Biochemist: The target is a type II toxin-antitoxin system PemK/MazF family toxin from a Campylobacteraceae bacterium: MKRIEQGDIYLVNFGRKYNSEIGKIRPAVIVQHDMLNRTLPHVRYKGVLVVPLTTDDVITEYKITVSKRENLHKDSFIIANWICTIDYTHILFEKGRLTKLRAQEIEELKKRICALM

The starting nanobody, numbered sequentially, is: QVQLVETGGGSVQAGDSLTLSCAASERIAYFKVLGWYRQVPGKEREPVAALEVYDDKTNYADSVEGRFTISRDNAKNTMYLRMSSLKPEDTAVYYCAAIDIASFSSNPDYWGQGTQVTVSS

Backbone model:
Amino acid sequence: MKRIEQGDIYLVNFGRKYNSEIGKIRPAVIVQHDMLNRTLPHVRYKGVLVVPLTTDDVITEYKITVSKRENLHKDSFIIANWICTIDYTHILFEKGRLTKLRAQEIEELKKRICALM
Amino acid sequence: QVQLVETGGGSVQAGDSLTLSCAASERIAYFKVLGWYRQVPGKEREPVAALEVYDDKTNYADSVEGRFTISRDNAKNTMYLRMSSLKPEDTAVYYCAAIDIASFSSNPDYWGQGTQVTVSS
């Protein structure tokens, strides 16, 4: 079973969630705590909490900018309230990990997620 | 910045083949969709071919299906449009294009400057 860590960015198959062919496969960041990631081999339902990336510069207080870097050719955004659960098997591991958030970006993302509640 | 540069355009006769190349300044494996468009003066730019990078699924305009093939070579950082059985109606400026890996839109984020293809009777 492939190991995942908080802040990892993978391609994820979201199926019909966004009602658009272009939205089916997209990069997403693993946001759940690594204690949850370590338990995945031992649980029946392997739900993983993620937030998709978008190049759409939405105006919101819940946005984190992810500057371009290896495998992301353009500045992207994480919109914290787009958080959702996907099944572990929908992560496209064969395409490899695209990149990982920096520690500072992870901390900022956690603040924005907490601010939703 | 992502740059796309087309080469391989030119003048040919009906029935000939021609291959267009598009070199990318960034890793071609990390776009969402690669595509070719064409434009005849006075008309809107129209899609010709598209390749979904994740699974290499291709789509073509009806007018070119069976004659044109889109492909890519990750090692050369290049996409291609192989055009065979060319017709005068294929005369246009051809543009390569790409959709960003994180885009929610089917509109390309990146465009080349175009290369002319002229097909004489």

Structural biologist: All structures and outcomes here are computed by a model, so they are plausible but unmeasured.

Biochemist: What do E26T and I28T in the binder's CDR1 do?

Structural biologist: They are expected to reduce affinity sharply. T26 adds a hydrogen bond to target H73, while position 28 stays out of contact. The pose shifts, and binder R27 trades its bonds to target E70, N71 and H73 for one to the K95 backbone, which may be costly here.

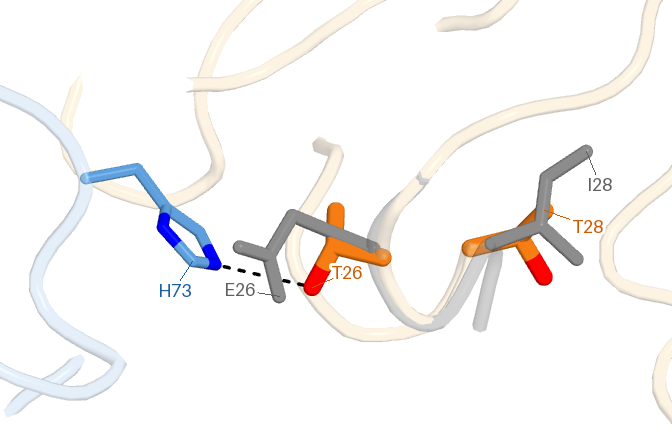
E26T and I28T near H73, the old binder overlaid on the new pose, with old side chains gray, new ones orange and target residues blue. These views use one predicted model apiece and draw its polar contacts as dashes; the description keeps to bonds found in a majority of the models.

Biochemist: And Y30L and K32T in CDR1, with F104S in CDR3?

Structural biologist: Predicted affinity is higher, so this becomes the running best. L30 keeps only the contact with target N71. T32 gives up contacts with target I22 and I25 but removes a positive charge near target R26, plausibly easing repulsion. S104 swaps broad aromatic packing for hydrogen bonds to target T55 and D56. Binder R27 again moves to target K95, so that switch need not be harmful.

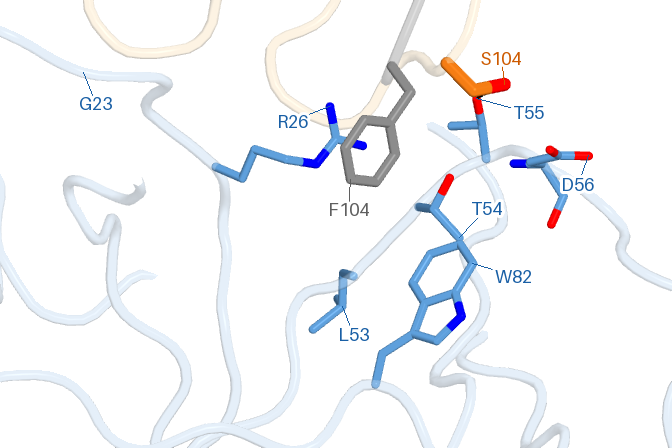
F104S with target R26, T54, T55, D56 and W82.

Biochemist: What about Y54F in CDR2 and Y110F in CDR3?

Structural biologist: That pair is expected to hurt. Each ring loses its hydroxyl, yet F54 still meets target I25 and F110 sits closer against target K74. The cost may be indirect, since binder S104 loses bonds to target T55 and D56.

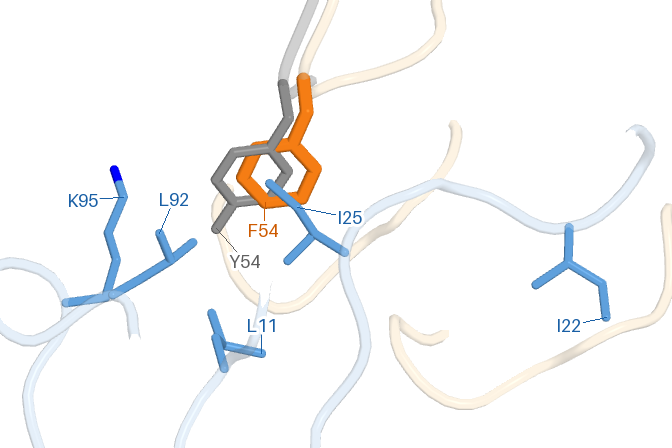
Y54F with target I22, I25, L92 and K95.

Biochemist: How do L30V and CDR3's D100G fare?

Structural biologist: The variant is far less likely to bind, by the model, which cannot place it reliably. L30 touches target N71 and D100 touches target K74. Shortening both may remove support, and glycine may loosen the loop.

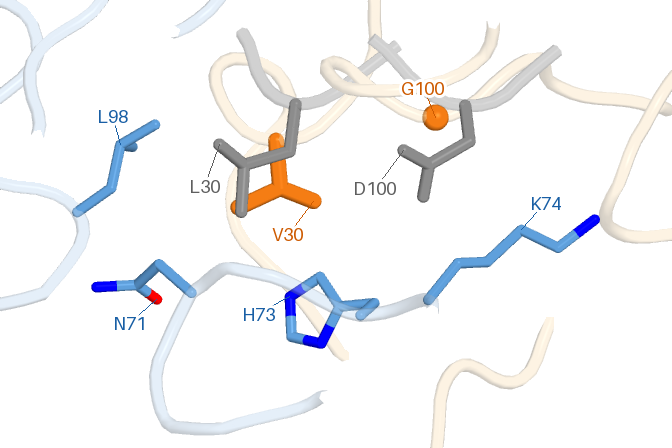
L30V and D100G with target N71, H73 and K74.

Biochemist: Suppose A102S in CDR3 accompanies Y110F?

Structural biologist: Predicted affinity is much lower. S102 keeps alanine's backbone bonds to target R26 and T55 and its contact with P27, while F110, like tyrosine, only grazes target H73 and K74. These unchanged contacts don't explain the drop.

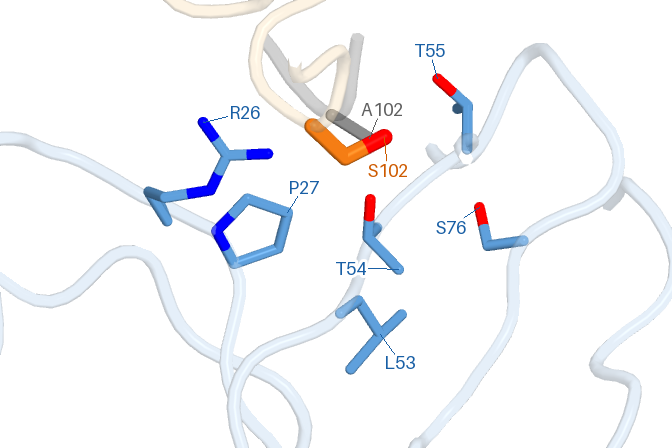
A102S with target R26, P27 and T55.

Biochemist: What happens with D55Q in CDR2 and S103Y in CDR3?

Structural biologist: They are predicted to be very damaging, and no dependable pose emerges. Binder D55 has no steady contact to lose, but S103 makes a backbone bond to target R26, which a bulky ring might disturb.

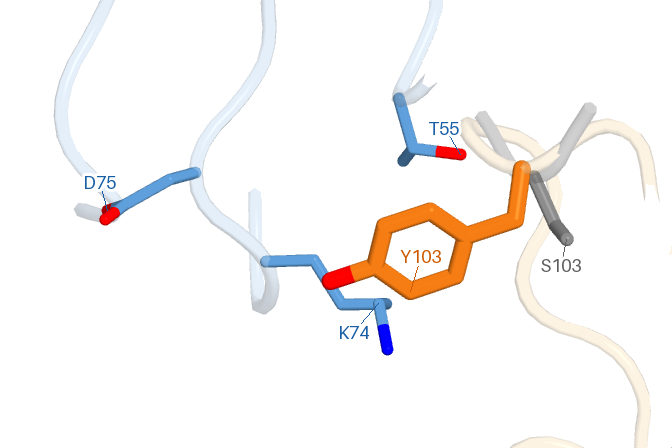
S103Y overlaid on the earlier pose, near target T55, K74 and D75.

Biochemist: Back in CDR1, what of R27V and A29L?

Structural biologist: They are expected to hurt badly. In the running best, R27 bonds to the backbone of target K95 and A29 rests against that lysine. Valine has no side-chain donor and leucine may crowd the spot, though the variant's pose is too uncertain to tell.

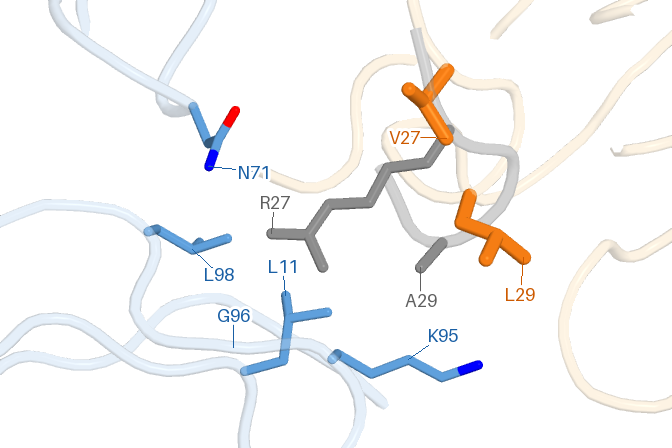
R27V and A29L with target N71, K95 and L98.

Biochemist: And R27K with L30G?

Structural biologist: Predicted affinity falls steeply. K27 keeps the charge but leaves target K95 for a salt bridge with E70 and a backbone bond to H73. G30 only brushes target N71, and binder E26 and A29 lose their contacts. The salt bridge apparently cannot repay those losses.

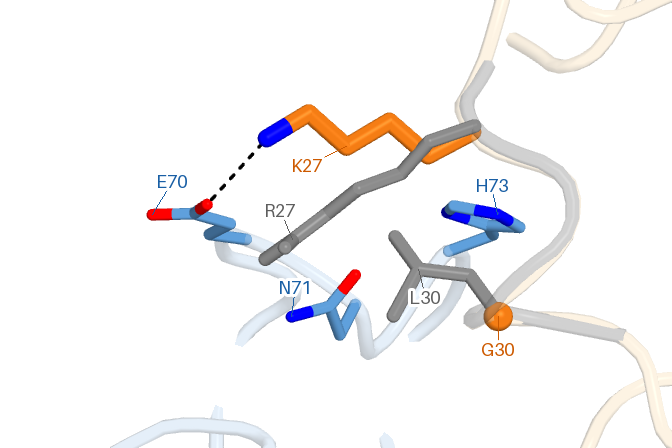
R27K and L30G near target E70, N71 and H73, the old binder overlaid on the new pose.

Biochemist: What do A29E and CDR2's D56G bring?

Structural biologist: They are expected to enhance affinity, and both join the running best. E29 keeps alanine's contact with target K95 and adds a salt bridge, as an acid beside a lysine can. Binder position 56 makes no steady contact either way. The bridge is the likelier cause, though it isn't isolated.

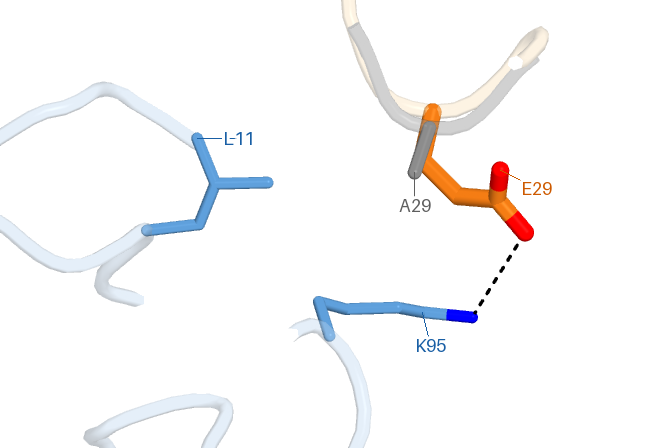
A29E with target L11 and K95.

Biochemist: How about Y54M with S103R?

Structural biologist: By the model, binding becomes much less likely. M54 still touches target I25. R103 forms a salt bridge with target D56, but its backbone bond moves from target R26 to T55, and its charge lies near target K74. Repulsion and the lost R26 bond may outweigh the gain.

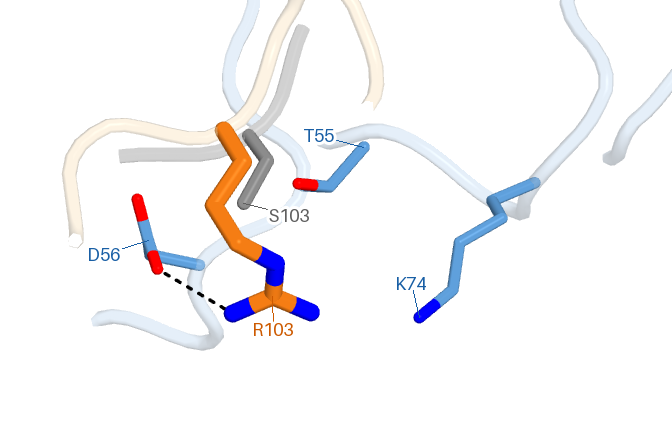
S103R with target T55, D56 and K74.

Biochemist: And K57R in CDR2, with I101R and S103T in CDR3?

Structural biologist: Predicted affinity is far lower, with no trustworthy pose. Binder K57 has no steady contact, and S103 bonds to target R26. I101 nestles among target L11, I25 and P27, a nonpolar patch where a charge would probably fit poorly.

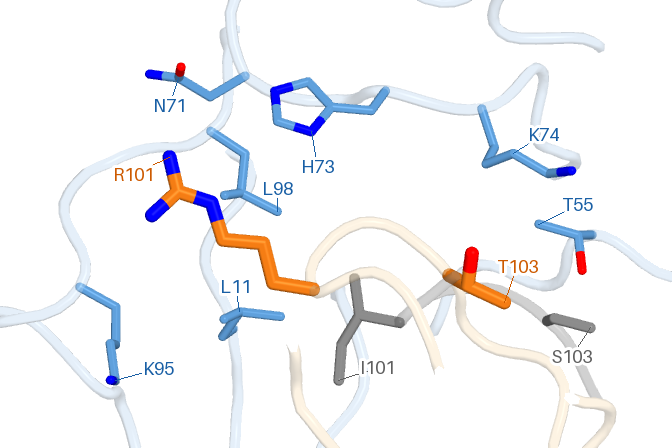
I101R and S103T with target L11, T55, H73 and K74.

Biochemist: What about Y54S and I101V?

Structural biologist: These are expected to reduce affinity greatly. S54 hardly reaches target I25, and V101, one carbon shorter than isoleucine, keeps target L11 and P27 but loses I25. Both substitutions uncover the same hydrophobic residue, which may explain the cost.

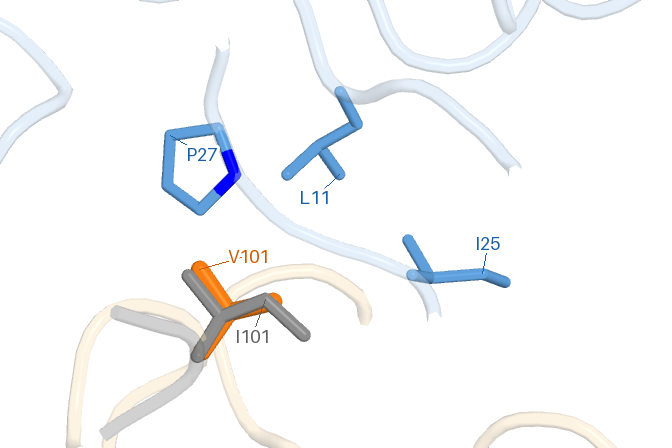
I101V with target L11, I25 and P27.

Biochemist: Then Y54K, S103G and S104H together?

Structural biologist: The trio is predicted to be highly damaging, and the model settles on no clear pose. The original residues contact target I25, R26 and T54, respectively. A charge beside I25 or a floppier CDR3 could be responsible.

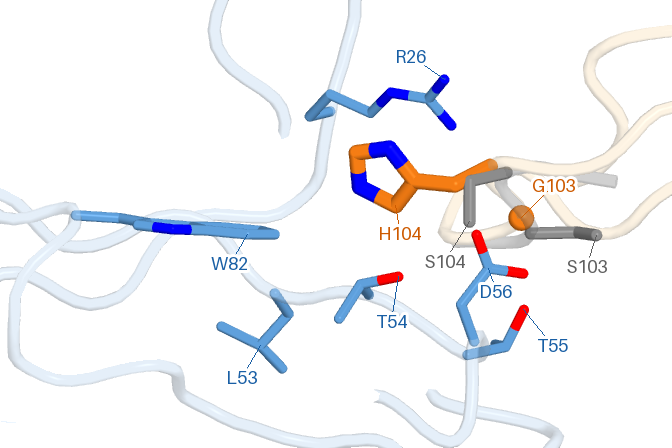
S103G and S104H with target R26, T54, T55 and D56.

Biochemist: How does L30F with D100N compare?

Structural biologist: Predicted affinity is lower. F30 reaches beyond target N71 to L11, H73 and L98. However, neutral N100 moves from target K74 to T55, and binder D109 also loses its packing against K74. Keeping acids beside that lysine may matter more than the added contacts.

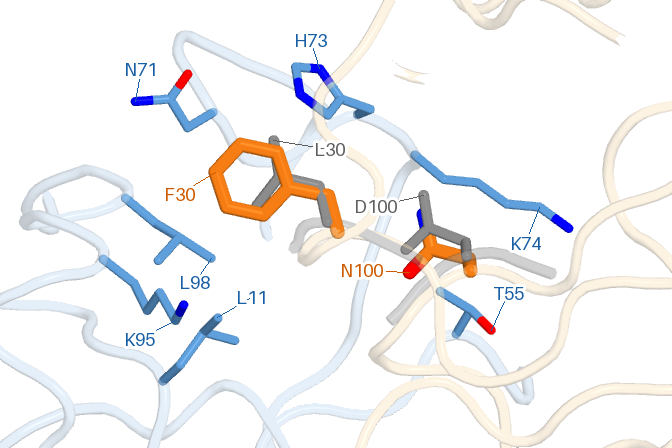
L30F and D100N with target L11, T55, N71, H73, K74 and L98.

Biochemist: What if E26T comes with Y110W?

Structural biologist: That is expected to help, and the variant becomes the running best. T26 preserves glutamate's hydrogen bond to target H73. The larger W110 ring covers target H73 as well as K74, and binder L30 now also reaches H73 and L98. This fuller packing may explain the gain. E26T's earlier poor showing may reflect I28T or the different background.

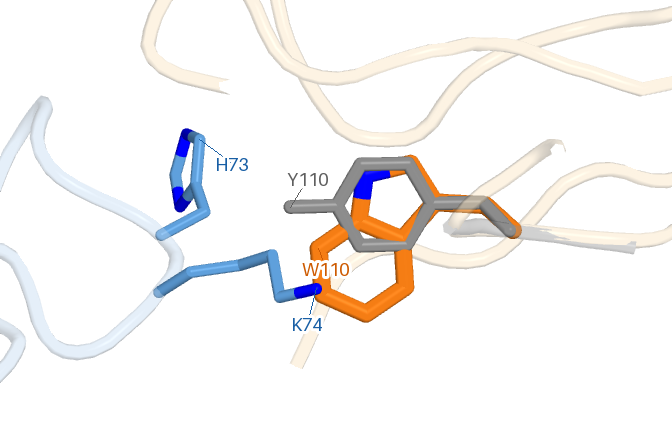
Y110W with target H73 and K74.

Biochemist: And T26P with Y54Q?

Structural biologist: The model makes this variant far less likely to bind. P26 still touches target H73 but loses the hydrogen bond. Q54 still meets target I25, though a polar amide is probably a poorer partner for it than a ring.

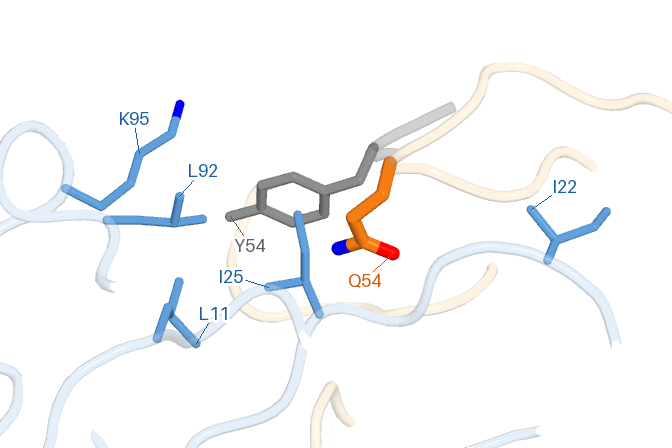
Y54Q with target I22, I25, L92 and K95.

Biochemist: What do S103P and S104W do?

Structural biologist: They are expected to hurt severely, and the pose becomes unreliable. Proline restricts the backbone where S103 bonds to target R26. Tryptophan adds bulk where S104 only skims target R26, T54, T55 and D56. Either might distort the loop.

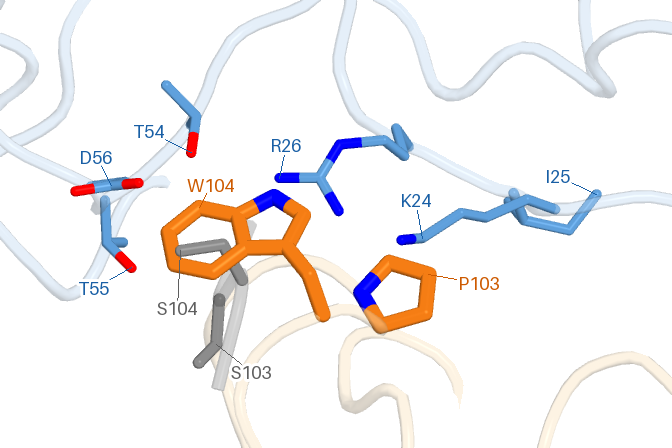
S103P and S104W overlaid on the earlier pose, near target R26, T54, T55 and D56.

Biochemist: And D55Y with I101N?

Structural biologist: Predicted affinity drops a long way. Binder Y55 gains a contact with target I22, but N101 loses target I25 and puts a polar group against L11 and P27, probably a poor match. Binder D100 also leaves target K74.

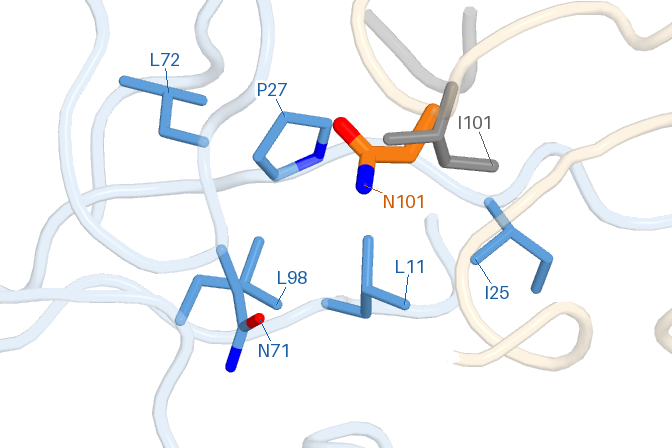
I101N with target L11, I25 and P27.

Biochemist: Which design is best overall?

Structural biologist: The one carrying E26T, A29E, Y30L, K32T, D56G, F104S and Y110W. Its predicted affinity is far higher than the start's, and its interface is confidently modelled: QVQLVETGGGSVQAGDSLTLSCAASTRIELFTVLGWYRQVPGKEREPVAALEVYDGKTNYADSVEGRFTISRDNAKNTMYLRMSSLKPEDTAVYYCAAIDIASSSSNPDWWGQGTQVTVSS

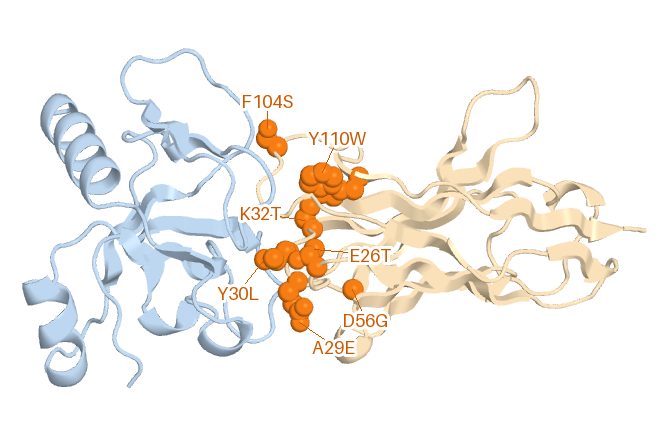
The final complex, target pale blue and binder pale orange, with side chains that differ from the start as orange spheres.

Biochemist: So what does this target want from a binder?

Structural biologist: The predictions favor I101 in CDR3 against the target's nonpolar L11, I25 and P27, with Y54 also covering I25. They favor small residues next door, A102 and S103, whose backbones bond to target R26 and, for A102, T55. Target K74 suits the acids D100 and D109, plus W110's broad ring, which also covers H73. In CDR1, they favor a hydrogen-bonding residue at 26 for target H73, leucine at 30 against N71, H73 and L98, and R27 and E29 for K95's backbone and charge, respectively.

Substitutions came in groups, so individual credit is uncertain. Still, the predictions argue against shrinking 101 or making it polar, replacing Y54 or S103, putting glycine at 30 or 100, and placing positive charge near target R26 or K74.